Designing a minibinder against a Geodermatophilaceae peptidase A2 domain

The target is a peptidase A2 domain-containing protein from a Geodermatophilaceae bacterium.

Target sequence: MADVWLDGLDTGPLACLVDTGALRTRFSRALAELAGIDVDTSVSHVVVVGGIEVSAAPALVSLRMQGADETLGWEATVWFCDPWPFPFQLLGLEGFLQHFRVTLSAYHEWLECHPET

Starting binder sequence: SIRFSPENGGALPFFRADDDDDEESSFFILLIPEPIDDDEEYEELRKLLREMFKNGEFGDPEKMEKLQKFFQ

The predicted pose of the binder on its target:
Amino acid sequence: MADVWLDGLDTGPLACLVDTGALRTRFSRALAELAGIDVDTSVSHVVVVGGIEVSAAPALVSLRMQGADETLGWEATVWFCDPWPFPFQLLGLEGFLQHFRVTLSAYHEWLECHPET
Amino acid sequence: SIRFSPENGGALPFFRADDDDDEESSFFILLIPEPIDDDEEYEELRKLLREMFKNGEFGDPEKMEKLQKFFQ
Repeated sequence: MADVWLDGLDTGPLACLVDTGALRTRFSRALAELAGIDVDTSVSHVVVVGGIEVSAAPALVSLRMQGADETLGWEATVWFCDPWPFPFQLLGLEGFLQHFRVTLSAYHEWLECHPET
Repeated sequence: SIRFSPENGGALPFFRADDDDDEESSFFILLIPEPIDDDEEYEELRKLLREMFKNGEFGDPEKMEKLQKFFQ
């Protein structure tokens, strides 16, 4: 069991979709507002996510995963998107997977994140 | 290390695959803070997500409303 947390947000852990095919980690713009995170609107641009056109702007944030016996923290560039009608946040390559040595078993349907260089 | 696995209902793995084209190969794991402990509900959500990703249906308001109910 692993919970994902955004520093500055006190409403609880995030529902997240880990997507091995996504290049960028993307959260709702509303979470930046709630957490007091200033996004860089000077580099904002429009993208399509799940068939929905959104405006995305980046910020550097602190994320943590809390497992049964271990907590892993990392600094991530996250693209904060508006509108964001999804009930989950998206964890992709930039901002999540590339911070770990990742192993997976498609047959057993698990993915494991190992800290480190 | 931290493992995401289906054993407790708080992680819901699935693949984005077309029945006719196994070449689409994204592996997804939904992490749900409130684990789903009903097997039928778990499989219903897994099937819905697979369909929505296969067909790009996140812009469909009926499908989106159905999805959002699992998080309430």

None of these binders was made or tested, so all structures and binding effects are computed predictions.

The first candidate carries Leu30Phe, and its computed binding is much weaker. In strand 3 of the binder, leucine and phenylalanine both touch the target's Leu17 and Phe88, but binder contacts nearby are lost. The rigid ring probably fits this hydrophobic site poorly. The starting design remains the incumbent, the best design so far.

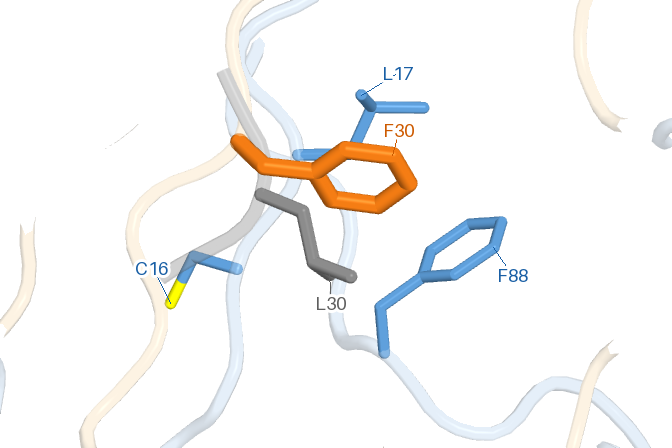
Leu30Phe beside target Cys16, Leu17 and Phe88, with the old side chain gray, the new one orange and target residues blue. The close-ups each come from a single predicted structure, whose polar contacts are dashed; a bond that most other predictions lack is treated as absent in the text.

The thing to know about Phe27Leu is that it leaves the predicted interaction about the same. This strand 3 residue keeps its backbone hydrogen bonds to target Thr20, while its side chain trades target Glu109 for Leu104. The incumbent stays.

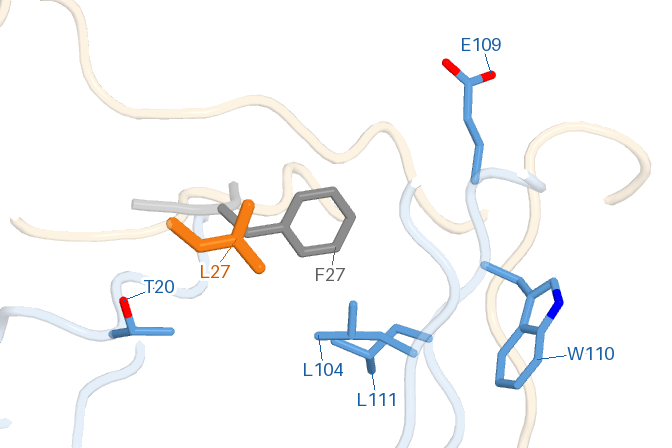
Phe27Leu with target Thr20, Leu104, Glu109, Trp110 and Leu111.

Introduced together, Leu12Val and Leu31Ile improve the predicted affinity. Position 12, in strand 2, has no lasting target contact either way. Ile31, in strand 3, keeps its backbone pairing with target Cys16 but loses touch with Val18. The contacts offer no clear explanation, though both new residues are β-branched, a shape that favors strands. Both are carried forward.

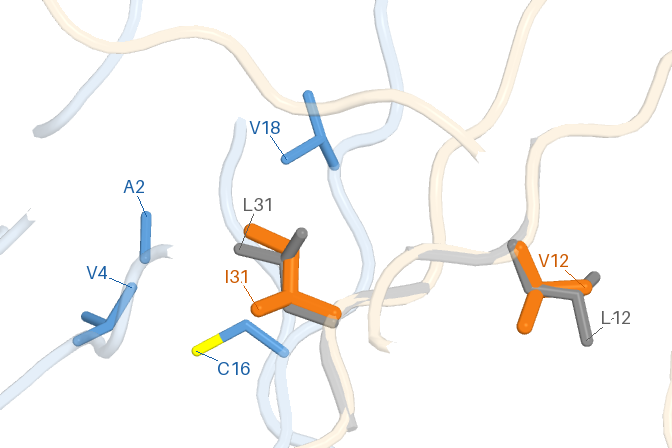
Leu31Ile and Leu12Val with target Ala2, Val4, Cys16 and Val18.

For Lys66Arg, computed binding is essentially unaltered. The mutation conserves a positive charge in helix 2, where neither side chain engages the target. It is not retained.

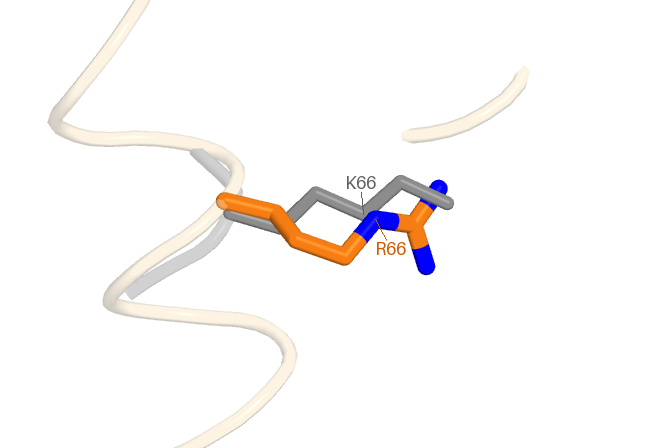
Lys66Arg, with no target residue near enough to draw.

Phe14Ile weakens the predicted interaction. The phenylalanine in strand 2 rests against target Leu17, whereas isoleucine makes no stable contact, perhaps for lack of reach. Phe14 stays.

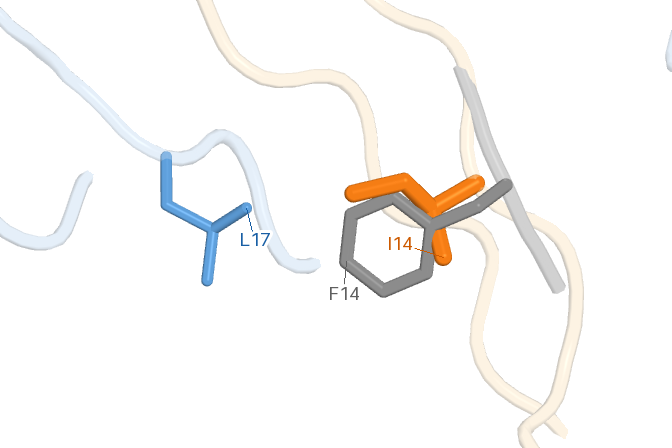
Phe14Ile beside target Leu17.

With Leu30Tyr, the predicted affinity is severely compromised. Tyrosine still meets target Leu17 and Phe88, but it brings a bulky ring and a polar hydroxyl to a nonpolar site. Since phenylalanine also fares badly, the ring is the likelier cause, and Leu30 stays.

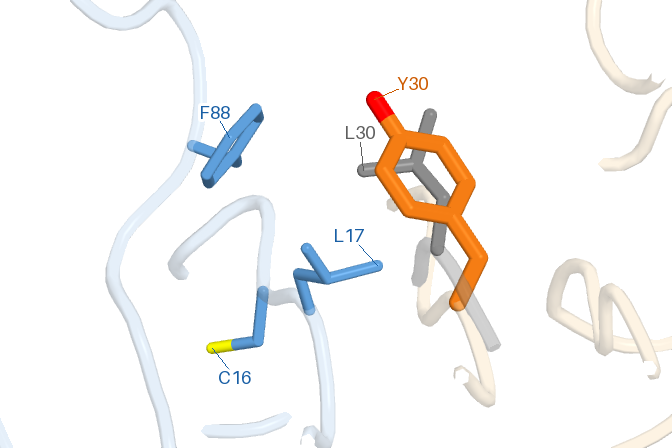
Leu30Tyr with target Cys16, Leu17 and Phe88.

The next candidate combines Phe27Leu with Arg46Phe, and its computed binding is weaker. Leu27 keeps its backbone bonds to target Thr20 but lacks the ring's contact with Glu109. In helix 1, Phe46 gives up arginine's salt bridge to that same glutamate and gains no target contact. The lost charge pair is a plausible cause, although either mutation could contribute. Neither is kept.

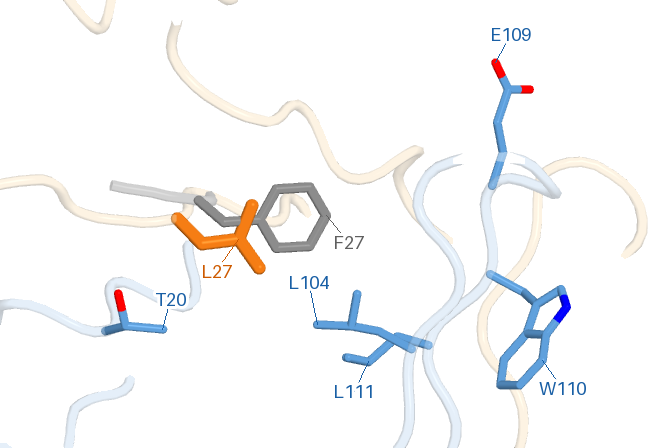
Phe27Leu among target Thr20, Leu104, Glu109, Trp110 and Leu111.

Asn8Ser has little effect on the predicted interaction. The loop asparagine lies against target Met1, which the shorter serine only grazes, so that contact appears to matter little. The incumbent stands.

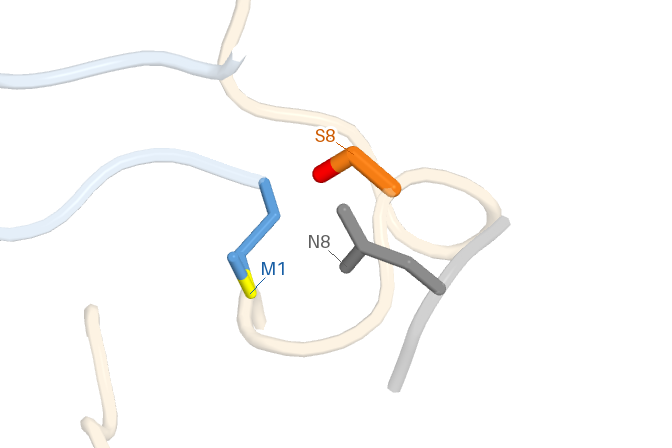
Asn8Ser beside target Met1.

Introduced as a set, Gly10Thr, Pro13Leu, Ser26His and Lys47Asp improve the predicted affinity. Where glycine and serine had no steady partners, loop residue Thr10 now hydrogen-bonds to the backbone of target Ala2, and His26 in strand 3 hydrogen-bonds to target Asp19 and touches Gly21. Leu13 loses proline's contact with target Glu109, and position 47 in helix 1 remains out of contact. The new hydrogen bonds may explain the gain, but no single mutation can be credited. This candidate becomes the incumbent.

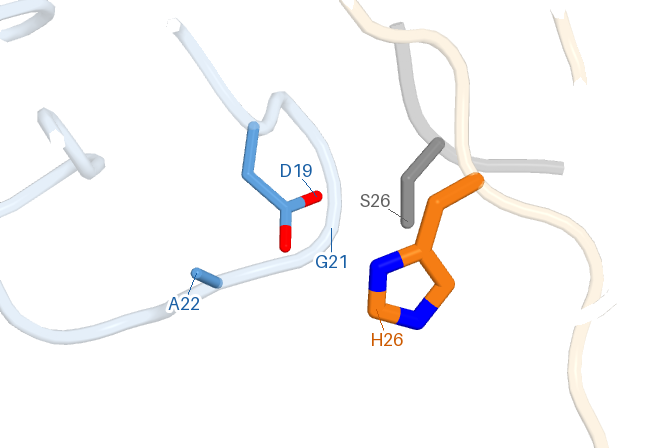
Ser26His with target Asp19, Gly21 and Ala22, the old binder superimposed on the new pose.

For Ser5Gly, Asn8Ser, Arg16Pro and Tyr42Arg together, computed binding is about the same. Ser8 forms backbone hydrogen bonds with target Met1 and Ala2, and Arg42 in helix 1 turns tyrosine's contact with target Glu109 into a salt bridge. Position 5 still only brushes the target, and position 16 stays clear of it. Flexible glycine, or proline within strand 2, might offset the new bonds. The set is dropped.

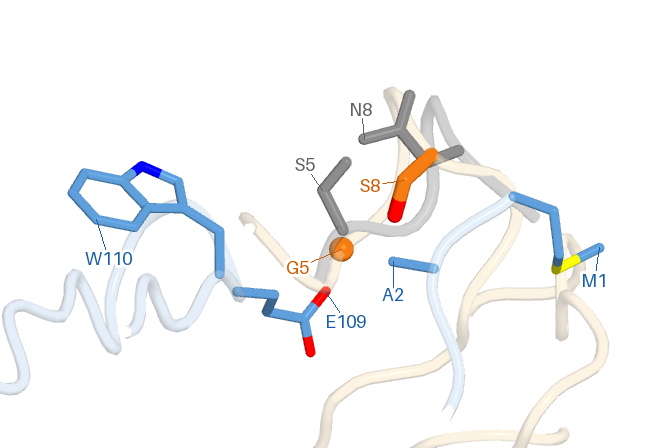
Asn8Ser and Ser5Gly with target Met1, Ala2, Glu109 and Trp110.

Leu30Ile with Phe71Lys greatly weakens the predicted interaction. Ile30 retains target Leu17 but loses Phe88. In helix 2, Phe71 covers target Ala15, Pro87 and Phe88, whereas lysine touches only Pro87. Both mutations withdraw from Phe88, suggesting that covering this ring matters. Neither is adopted.

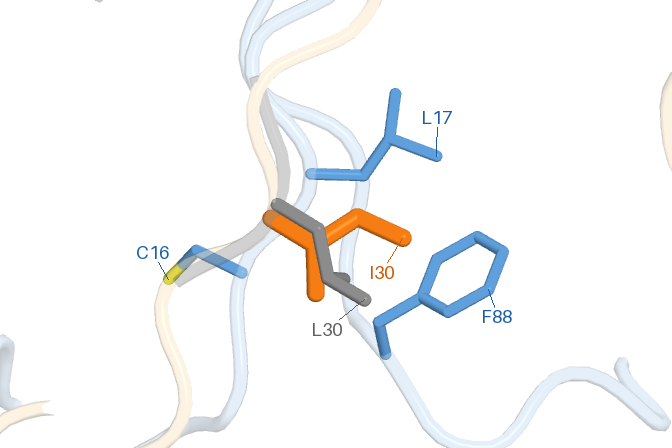
Leu30Ile with target Cys16, Leu17 and Phe88.

Introduced alone into the present incumbent, Phe27Leu lowers the predicted affinity. The backbone bonds to target Thr20 persist, and leucine adds a contact with it. Elsewhere, binder Asp21 loses a contact with target Gly50, and binder Ile31 with target Leu111. The contacts do not clearly explain the decline, but a mutation that is neutral in one background evidently need not be in another. Phe27 stays.

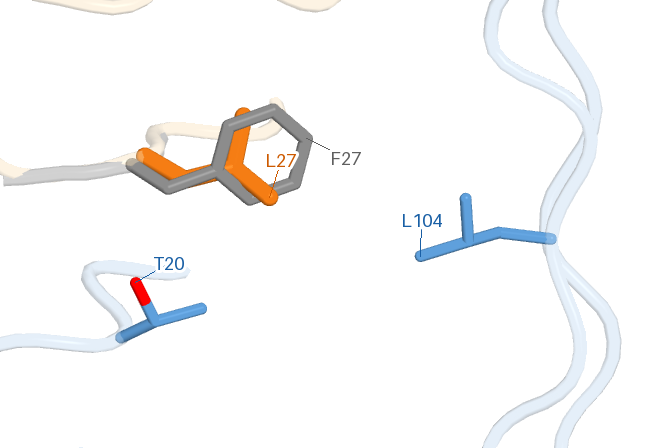
Phe27Leu beside target Thr20 and Leu104.

Computed binding for Asp21Thr, Ile29Thr, Leu67Asp and Phe71Tyr is far weaker, and the binder shifts on the target. Thr21 loses the aspartate's hold on the target's Val48 to Gly51 segment, including hydrogen bonds to its backbone. Thr29 keeps its strand pairing but loses side-chain contact with target Val18. Asp67 leaves target Pro87, and Tyr71 leaves Ala15, Pro87 and Phe88. Added polarity at hydrophobic sites probably shares the blame with the lost bonds. The incumbent holds.

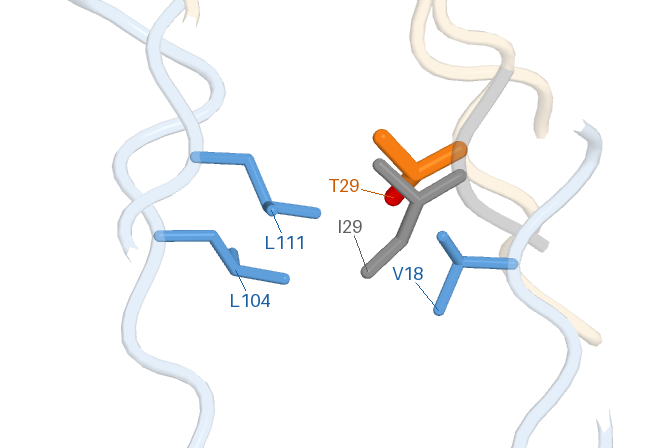
Ile29Thr with target Val18, Leu104 and Leu111.

The combination of Phe27Leu, Phe28Ile, Phe58Gln and Leu67Ala sharply weakens the predicted interaction. Positions 27 and 28 keep their target partners. Loop residue Phe58, however, lies against target Ile52, Phe86 and Phe88 and forms a backbone bond with Gly50, while glutamine merely touches Gly50 and Gly51. Ala67 no longer reaches target Pro87. Exposing this hydrophobic surface is a likely cost, and the candidate is set aside.

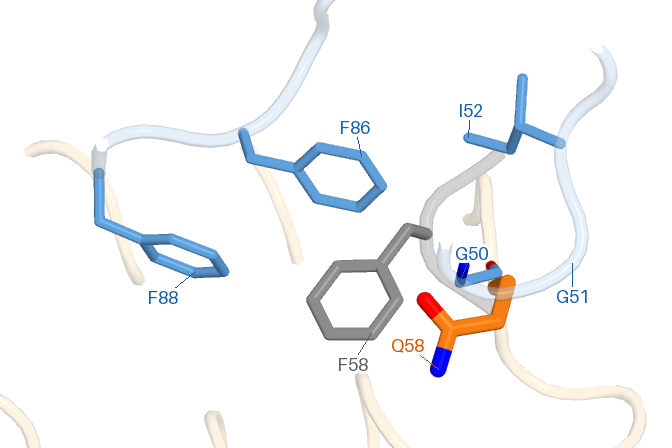
Phe58Gln with target Gly50, Gly51, Ile52, Phe86 and Phe88.

With Ile2Phe, Asn8Met, Pro33His and Glu57Leu, the predicted affinity falls. Phe2 in strand 1 extends isoleucine's contacts to target Ala2 and Pro115, and Met8 settles against target Met1. His33 trades proline's fit against target Leu14 and Ala15 for hydrogen bonds to Asp3 and the Leu14 backbone, while Leu57 loses a faint contact with target Gly50. Meanwhile, binder Phe4 loses target Asp3 and Val4, and binder Thr10 loses its hydrogen bond. The new contacts may come at the expense of better ones, and none of the mutations is kept.

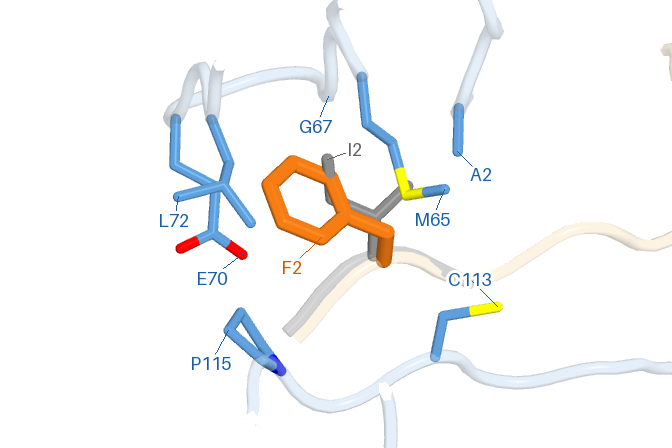
Ile2Phe with target Ala2, Met65, Gly67, Glu70, Leu72, Cys113 and Pro115.

For Tyr42Arg alone, computed binding is tighter. Arginine preserves tyrosine's contact with target Glu109 and adds a salt bridge, and binder Arg46 regains its own bridge to that residue. Charge complementarity is the probable reason, and the accompanying mutations may have masked it earlier. Arg42 joins the incumbent.

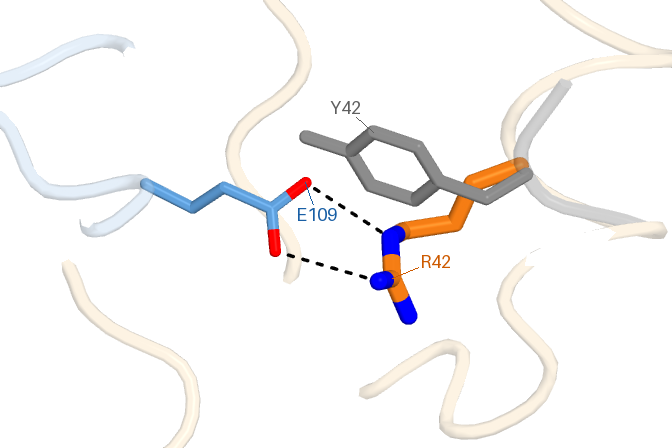
Tyr42Arg beside target Glu109.

Arg3Val, Phe4Trp, Phe28Lys and Phe58Gln together greatly weaken the predicted interaction. In strand 1, Val3 loses the salt bridge to target Glu112 and the contact with Trp110. Trp4 gains a hydrogen bond to the target's Ala2 backbone but leaves Asp3 and Val4. Lys28 adds a salt bridge to target Asp19, while Gln58 again loses target Ile52 and Phe88. The new polar bonds apparently cannot repay these losses, and the incumbent stays.

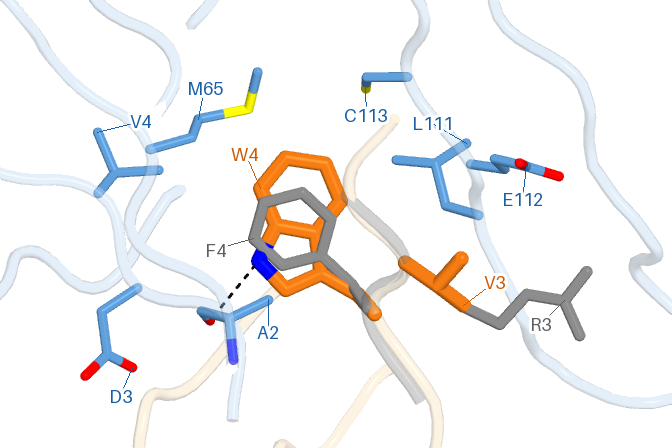
Phe4Trp and Arg3Val with target Ala2, Asp3, Val4, Met65, Leu111, Glu112 and Cys113.

Introduced together, His26Tyr, Arg42Tyr, Gly56Tyr and Phe71Leu severely compromise the predicted affinity. Tyr26 loses histidine's hold on target Asp19 and Gly21, and Tyr42 reduces the salt bridge with target Glu109 to a hydrogen bond. Loop residue Tyr56 firms up a contact with target Gly50, but Leu71 keeps only Pro87 of the ring's target partners. Reversing Tyr42Arg probably accounts for part of the drop. The candidate is discarded.

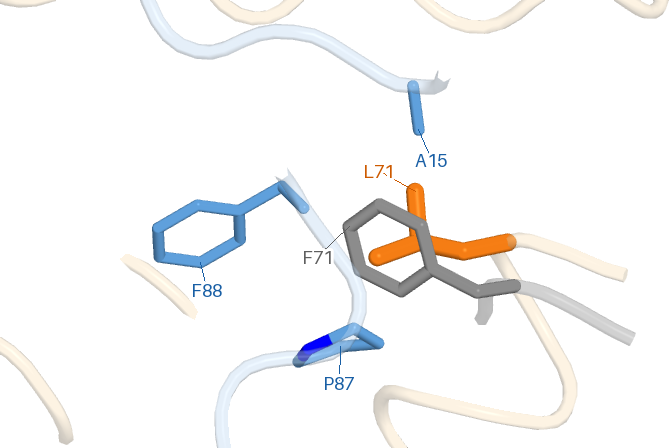
Phe71Leu with target Ala15, Pro87 and Phe88.

The best design overall carries Gly10Thr, Leu12Val, Pro13Leu, Ser26His, Leu31Ile, Tyr42Arg and Lys47Asp. It is predicted to bind far better than the starting design, with a confidently modelled interface.

Final binder sequence: SIRFSPENGTAVLFFRADDDDDEESHFFILIIPEPIDDDEEREELRDLLREMFKNGEFGDPEKMEKLQKFFQ

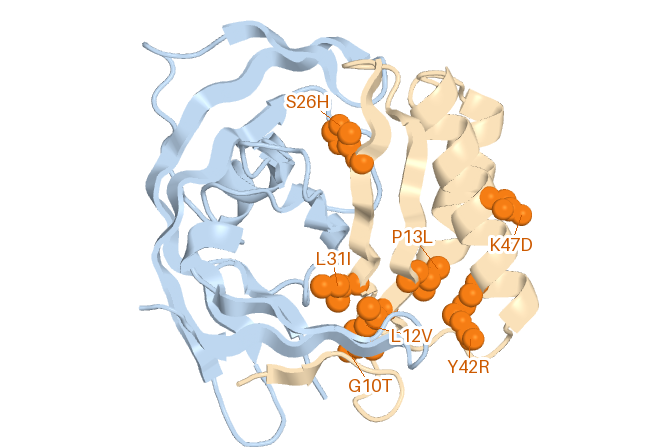
The final complex, with the target pale blue, the binder pale orange and side chains that differ from the start as orange spheres.

The predictions favor a binder that pairs backbone to backbone with the target. Binder Ile2 and Phe4 run along target Cys113 and Leu111, and binder Phe27, Ile29 and Ile31 along target Thr20, Val18 and Cys16, all with hydrophobic side chains. Around target Leu17 and Phe88, the preference is for leucine at binder position 30, where aromatic rings are strongly disfavored. Phenylalanine is preferred to isoleucine at 14 and, in the later background, to leucine at 27. Binder Phe58, Leu67 and Phe71 cover the target's Phe86 to Phe88 loop. Smaller or more polar residues there appear best avoided, although they were only tried alongside other mutations.

Among polar contacts, the predictions favor positive charge facing target Glu109, most clearly arginine at binder position 42, supported by Arg46. With evidence only from combined mutations, they also favor binder Arg3 at target Glu112, binder His26 at target Asp19, binder Thr10 at the target's Ala2 backbone, and binder Asp21 at the backbone of target Gly50 and Gly51.